An antibody Fv against a YlbF family regulator from Gemmatimonadota, step by step

The target is a YlbF family regulator from Gemmatimonadota: MIEEKAQELGRLIGQSPEYQTLRRAEKTLQEDAETRGRLEKIDQLAHLIEEQVAARKVPEEATVLAYESAVRDLEVSPQGQAYVVARANYEKLMARVNQEMTAGIDRGSTSSIITLA
The starting antibody Fv, with heavy chain (HC) and light chain (LC) each numbered sequentially from 1: VH: DVQLQESGPSLVKPSQTLSLTCSVTGDSISNDYWSWIRKFPGNRLEYMGYVVYNGYTYYNPSLKSRISITRDTSKNQYYLDLNSVTTEDTATYYCANRSLEYWGQGTLVTVSA VL: DIVLTQSPATLSVTPGNSVSLSCRASQSVRFELHWYQQKSHESPRLLIKYIEILLSGIPSRFRGRGRGTRFRLSINSVETEDFGMYFCQQSNSLPKTFGGGTKLEIK

Structure prediction before any mutation:
């Protein structure tokens, strides 16, 4: 069944080195109060920008500059670097998973059409 | 006003190391991170990586084993080393700041025997 | 890597007419989508950051819109100085990636 295969895939992703490393990097960021504060600020500023764009407003320059500064401050820290790399690796895994799922969908669709051979 | 300028050889032989310098004026590199980007024939742009002022780096996984980006804050310069080049590394190389707002003029590097 | 797909590859226009350029991302880039112009023998020039914010000195005939995975750059009443290559670029995920470009040329 499709649901069972989806859960099986989810379990394998959860066991992957990419996911486990990302979880450890996230835990390390949360355990440091200063770094946790930077993440919260980034989140808050990102939501403000997203709301302004969704409302078809130009985001305030001050808000964008604050977001850029907060992201830079996280990325230059040792914990932030570990997180950035771990996130990039996990995103690459998920892109490969999505690519394989799309290929599988295409093969399934083509196979049901091609019945004469 | 921030200005970046690439310098280095325009011709490199296969298997050698491509080495470029980016000189930054109008701002200090000691407060940000700094990027290298290349543009292949046919208009494909590739982000290569960055160096943070404190020495931390990110490298595009496509280049990870061959790329090194370093900096010298006292000279306000940062550097690209790309090892074991092939003709597929022929491109225009740009340096740029974190937001990719300020770019150097670009330098064409041809890899040819 | 997030793939940015730009269409059309080439767009021919008579000056004075308006155009719209498309950029589609293989996955969400939220608001982290930027637009560049590159003329022959020049470096890329940042026109618009974060979907809609025009850089200082960029004419108001340029406008960006979109969200998530679908973005457009509009040029109202194209001028002769606008011809060249246009790239979208995302900064949501590493590595940062660029679209393949749209060439805007005179009809």
């Amino acid at each position: 069944m499709i649901e069972e295969k989806a859960q099986e895939l989810g379990r394998l992703i959860g066991q992957s080195p990419e996911y486990q490393t990302l979880r450890r990097a996230e835990k390390t960021l949360q355990e440091d109060a200063e770094t946790r504060g930077r993440l919260e600020k980034i989140d808050q500023l990102a939501h403000l920008i997203e709301e302004q764009v969704a409302a078809r407003k130009v985001p305030e320059e001050a808000t964008v500059l604050a977001y850029e500064s907060a992201v830079r401050d996280l990325e230059v820290s040792p914990q932030g670097q570990a997180y950035v790399v771990a996130r990039a690796n996990y995103e690459k895994l998920m892109a490969r998973v999505n690519q394989e799922m799309t290929a599988g969908i295409d093969r399934g669709s083509t196979s049901s059409i091609i019945t004469l051979a | 006003d921030v200005q970046l300028q690439e310098s280095g050889p325009s011709l490199v032989k296969p298997s050698q190391t491509l080495s470029l310098t980016c000189s930054v004026t109008g701002d200090s590199i000691s407060n940000d991170y700094w990027s290298w980007i290349r543009k292949f024939p046919g208009n494909r742009l590739e982000y290569m990586g960055y160096v943070v002022y404190n020495g931390y780096t990110y490298y595009n996984p496509s280049l990870k084993s061959r790329i090194s980006i370093t900096r010298d804050t006292s000279k306000n310069q940062y550097y690209l080393d790309l090892n074991s080049v092939t003709t597929e590394d022929t491109a225009t190389y740009y340096c740029a700041n974190r937001s990719l707002e300020y770019w150097g003029q670009g330098t064409l590097v041809t890899v040819s025997a | 890597d997030i793939v940015l797909t730009q269409s059309p590859a080439t767009l021919s226009v008579t000056p004075g007419n308006s155009v719209s350029l498309s950029c589609r991302a293989s996955q969400s880039v939220r608001f982290e989508l930027h637009w560049y112009q590159q003329k022959s023998h020049e470096s890329p020039r940042l026109l618009i950051k974060y979907i809609e914010i025009l850089l200082s000195g960029i004419p108001s005939r340029f406008r960006g819109r979109g969200r998530g995975t679908r973005f457009r750059l509009s040029i109202n009443s194209v001028e002769t100085e606008d011809f060249g290559m246009y790239f979208c670029q995302q900064s949501n995920s590493l590595p940062k990636t660029f679209g393949g470009g749209t060439k805007l040329e005179i009809k």

All the structures below, and every effect on binding described, were computed by a structure prediction model; none was measured in a laboratory.

The first step was LC R to M at position 30, in CDR-L1, and it was predicted to leave binding about where it was, so the starting design stayed the running best. R30 had formed a salt bridge with the target's E50 and a hydrogen bond to its Y67. M30 kept only nonpolar contact with E50. Elsewhere, HC D32 gained a salt bridge with target R72, which may have made up for the lost polar contacts.

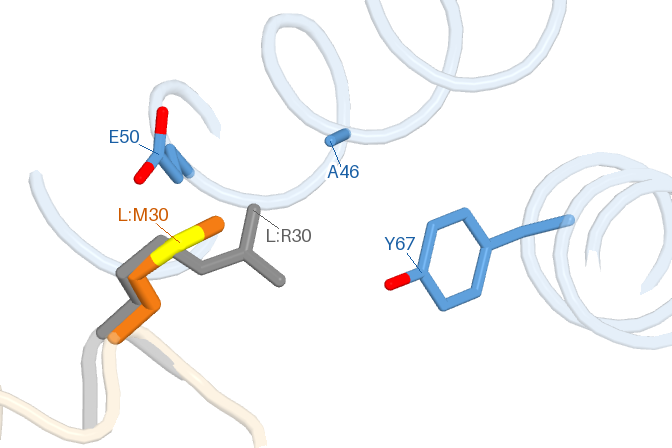
LC R30M in close-up, with the old side chain gray, the new one orange and target residues A46, E50 and Y67 blue. Dashes in these pictures mark polar contacts in a single prediction; the discussion ignores those that don't recur across predictions.

Next came LC F to T at position 31, also in CDR-L1, which was predicted to weaken binding severely; the running best was kept. F31 had rested against A46, I49, E50 and Y67 of the target, a largely nonpolar patch with an aromatic ring in it. The model could not place the threonine variant with confidence, so its new contacts cannot be read. A likely reason is that threonine is too small and too polar to replace a phenyl ring there.

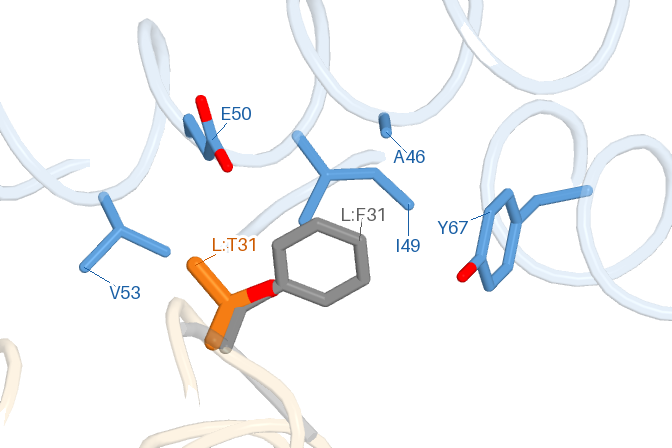
LC F31T in close-up, with target residues A46, I49, E50, V53 and Y67.

The third step, HC Y to F at position 50 in CDR-H2, was predicted to impair binding, and the running best did not change. Y50 had made a hydrogen bond to target Q81, whereas F50 held no lasting contact with the target. The two side chains differ only by a hydroxyl group, so the loss of that hydrogen bond is the probable cause.

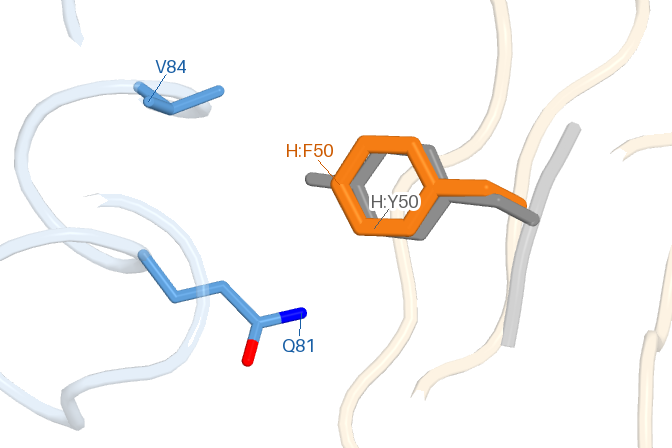
HC Y50F in close-up, with target residues Q81 and V84.

With LC Y to D at position 50, in CDR-L2, the modelled interface deteriorated badly, and the swap was not carried forward. Y50 had lain against V64 and E68 of the target and also hydrogen-bonded to E68. No reliable placement emerged for the aspartate variant. Aspartate is small and negatively charged, so it would probably be repelled by the acidic E68 while offering little to V64.

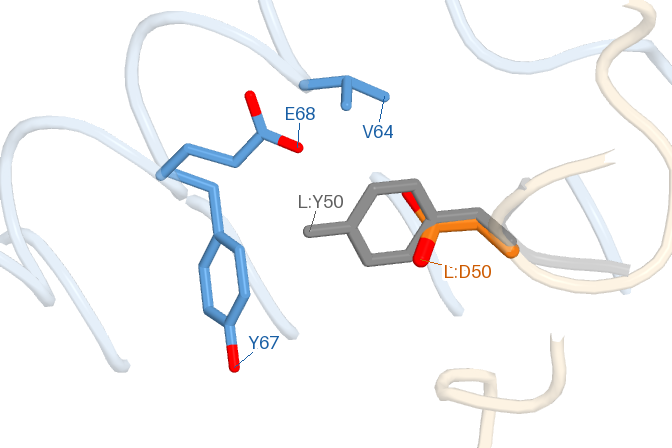
LC Y50D in close-up, with the variant laid onto the earlier design's pose and target residues V64, Y67 and E68 drawn.

The following swap, HC S to G at position 99 in CDR-H3, was predicted to make next to no difference to binding, and the running best stood. Neither the serine nor the glycine held a lasting contact with the target. Removing so small a side chain from a position that was not touching the target would be expected to matter little.

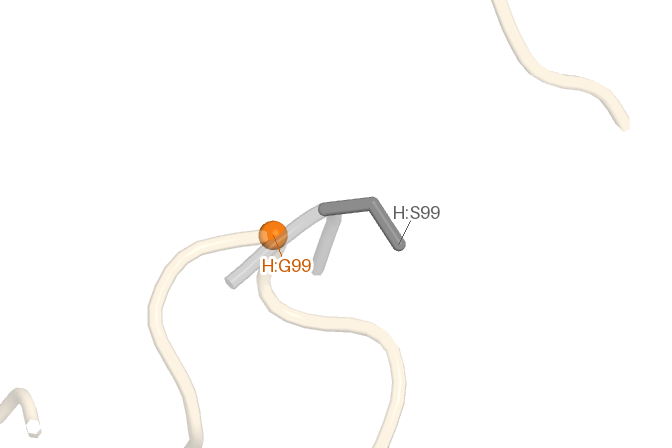
HC S99G in close-up; no target residue lies near enough to be drawn.

HC position 50 was then revisited with Y to L, which was predicted to diminish binding greatly, leaving the running best in place. The hydrogen bond to target Q81 disappeared again, and L50 found no steady partner. HC Y33 also lost its hydrogen bond to target E75, and LC R67 came close to target R56, which carries the same charge. Leucine cannot hydrogen-bond through its side chain, which probably explains part of the loss; the changes elsewhere may have added to it.

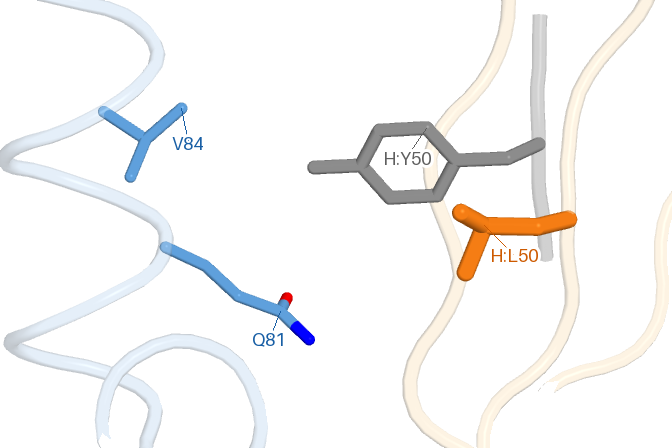
HC Y50L in close-up, with target residues Q81 and V84.

LC N to A at position 92, in CDR-L3, was predicted to keep binding roughly level, and the running best was retained. N92 had used its backbone, not its side chain, to hydrogen-bond to target R87, and A92 no longer held that contact. LC R30 lost its hydrogen bond to Y67, while HC D32 gained a salt bridge with R72. These gains and losses may have balanced out.

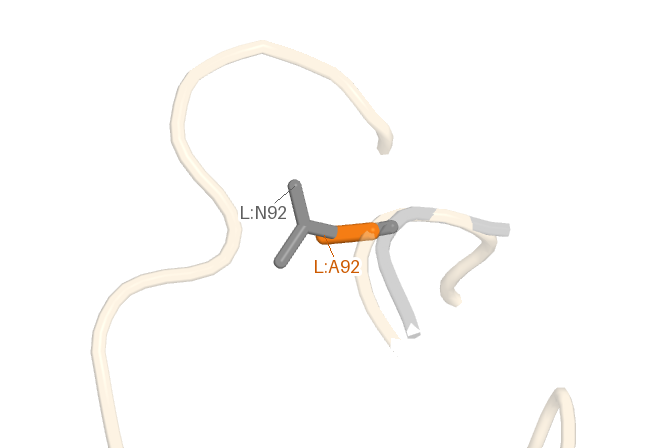
LC N92A in close-up; no target residue lies near enough to be drawn.

One residue along, LC S to R at position 93 was predicted to neither strengthen nor weaken binding noticeably, so the swap was set aside. S93 had hydrogen-bonded to target E91, and R93 formed a salt bridge with the same residue. LC E52 also picked up contact with V58. Arginine's positive charge suits an acidic partner, but here it seems only to have exchanged one polar contact for another.

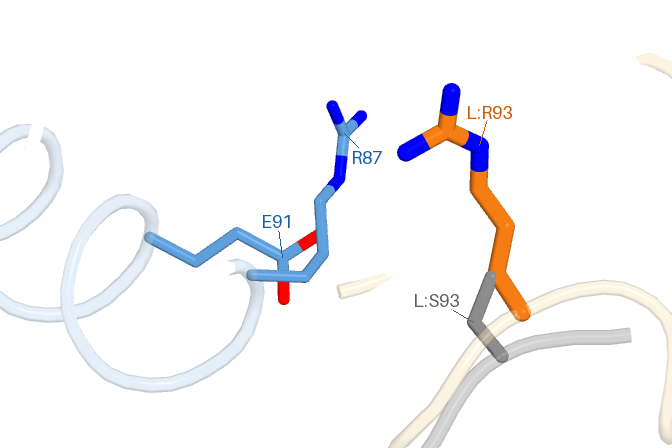
LC S93R in close-up, with target residues R87 and E91.

HC Y to R at position 53, in CDR-H2, was likewise predicted to have little effect on binding, and the running best remained. Y53 had lain against target V76, a contact that R53 did not keep, as might be expected of a charged side chain beside a nonpolar one. Elsewhere, HC D32 gained a salt bridge with R72 and LC R67 settled against A54, which may have offset the loss.

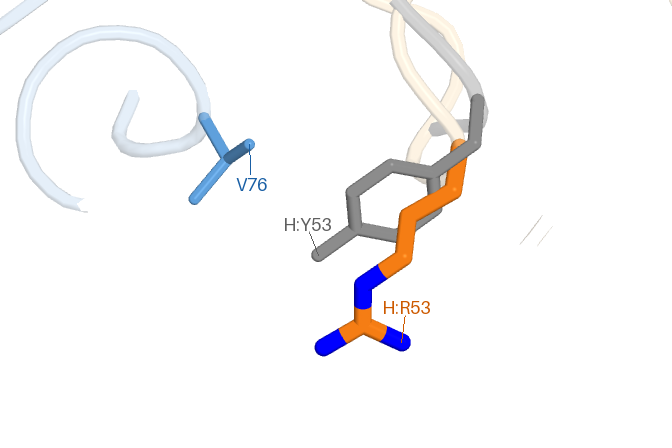
HC Y53R in close-up, with target residue V76.

The swap of LC L to N at position 94, in CDR-L3, was predicted to leave binding essentially unaltered, and it was not adopted. Both leucine and asparagine made only slight contact with V84, A88 and E91 of the target. The neighboring LC S93 lost its hydrogen bond to E91. With so little contact at position 94 to begin with, a small effect is unsurprising.

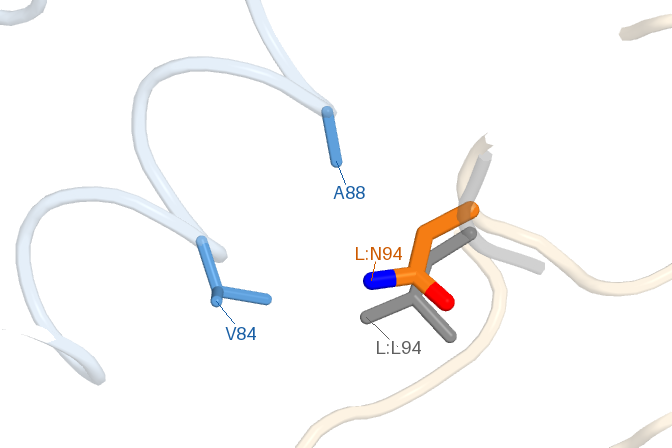
LC L94N in close-up, with target residues V84 and A88.

A third swap at HC position 50, Y to M, was predicted to weaken binding, and the running best held. As with phenylalanine and leucine, the hydrogen bond to target Q81 was lost and no steady contact replaced it. Methionine is long and flexible but, like those two, has no hydroxyl group to offer Q81.

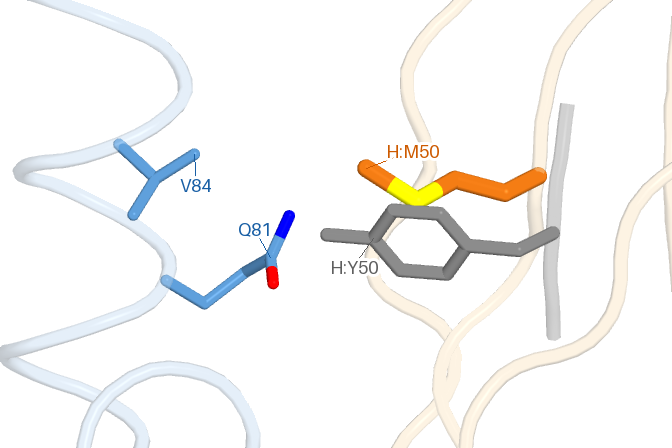
HC Y50M in close-up, with target residues Q81 and V84.

HC Y to I at position 33, in CDR-H1, was predicted to improve binding, and the design carrying I33 became the running best. Y33 had hydrogen-bonded to target E75. I33 gave that up and rested against E75 and V76 instead. LC E52 and LC R67 also gained contacts, with V58 and V53 respectively. A branched, nonpolar side chain probably suits V76 well, though the light-chain contacts may have contributed.

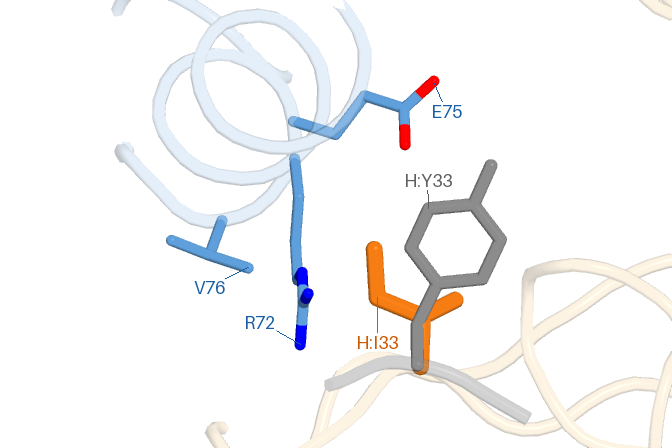
HC Y33I in close-up, with target residues R72, E75 and V76.

On that new background, HC Y to E at position 58, in CDR-H2, was predicted to impair binding, and the I33 design stayed the running best. Both tyrosine and glutamate were modelled against target V85, so the contact list alone does not account for the drop. Glutamate's negative charge is probably a poorer match for a nonpolar valine than tyrosine's ring.

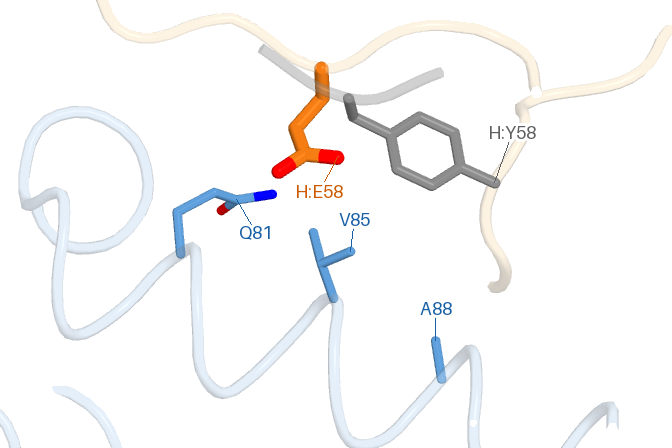
HC Y58E in close-up, with target residues V85, Q81 and A88.

The modelled interface improved with HC V to T at position 52, in CDR-H2, and this swap joined I33 in the running best. Both V52 and T52 lay against target V76, so the direct contact hardly explains the gain. Around it, HC I33 gained contact with R72, HC Y56 with V76 and HC R98 with V71, while LC K49 lost a salt bridge with E68. The benefit may have come through these neighbors, but the contacts do not settle it.

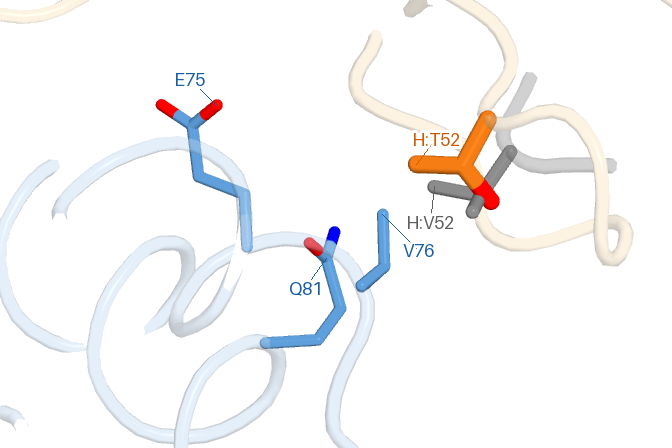
HC V52T in close-up, with target residues E75, V76 and Q81.

HC Y to G at position 56, in CDR-H2, was predicted to diminish binding, so Y56 was kept. The tyrosine had covered V76, S77, P78 and Q81 of the target, and G56 retained only a faint contact with Q81. LC K49 also lost a salt bridge with E61. Glycine has no side chain to fill the space of a tyrosine, which is the likeliest reason for the decline.

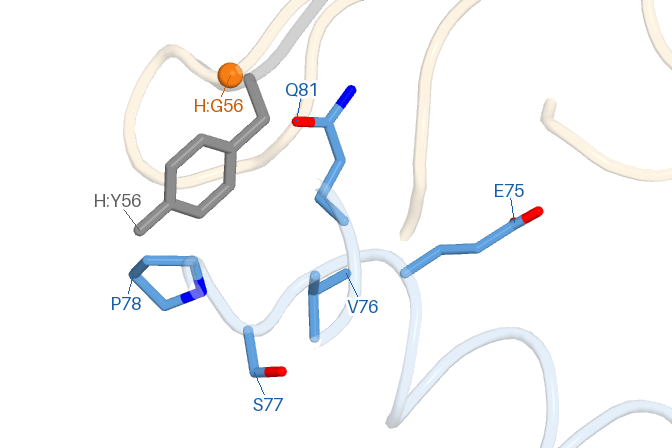
HC Y56G in close-up, with target residues E75, V76, S77, P78 and Q81.

The last step, LC E to Q at position 52 in CDR-L2, was predicted to hold binding about even, and the running best was left as it was. E52 had lain against target V58, while the side chain of Q52 hydrogen-bonded to the backbone of K57. LC K49 lost its salt bridge with E61, and LC I51 lost contact with V53. The new hydrogen bond may have roughly paid for those losses.

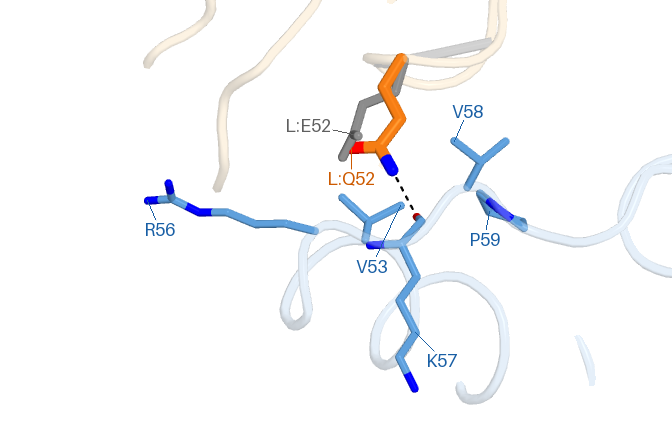
LC E52Q in close-up, with target residues V53, R56, K57, V58 and P59.

The overall best was therefore the design with HC Y33I and HC V52T, which was predicted to bind far better than the starting design: VH: DVQLQESGPSLVKPSQTLSLTCSVTGDSISNDIWSWIRKFPGNRLEYMGYVTYNGYTYYNPSLKSRISITRDTSKNQYYLDLNSVTTEDTATYYCANRSLEYWGQGTLVTVSA VL: DIVLTQSPATLSVTPGNSVSLSCRASQSVRFELHWYQQKSHESPRLLIKYIEILLSGIPSRFRGRGRGTRFRLSINSVETEDFGMYFCQQSNSLPKTFGGGTKLEIK

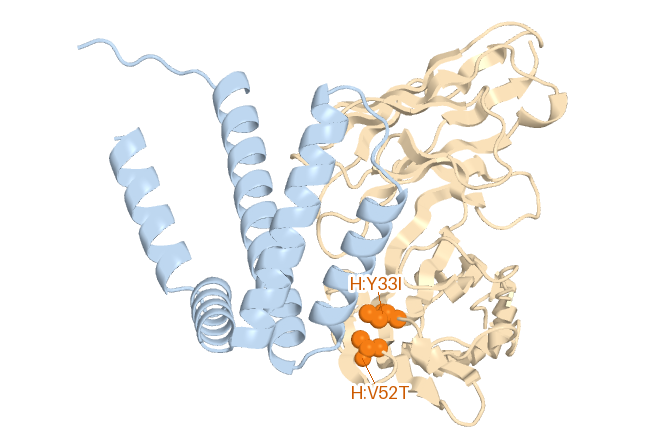
The whole final complex, with the target pale blue, the binder pale orange and the side chains that differ from the start shown as orange spheres.

For this target, the predictions favor a heavy chain that covers the stretch from R72 to Q81. At HC 50 they favor tyrosine, whose hydrogen bond to Q81 was lost with phenylalanine, leucine and methionine alike. At HC 56 they favor a broad side chain such as tyrosine over V76, S77, P78 and Q81, and they count against glycine. Isoleucine at HC 33 and threonine at HC 52 were each favored over the original residue, though contacts changed elsewhere in both cases and the reason for the threonine gain is unclear. At HC 58, beside V85, glutamate is best avoided.

On the light chain, the predictions favor phenylalanine at position 31, against A46, I49, E50 and Y67, and tyrosine at position 50, where V64 and E68 call for a ring that can also hydrogen-bond. Small polar threonine at the first and acidic aspartate at the second are the swaps to avoid. HC 53 and 99 and LC 30, 52, 92, 93 and 94 tolerated the single swaps tried there, so they look like freer places to vary, though other side chains at those positions remain untested.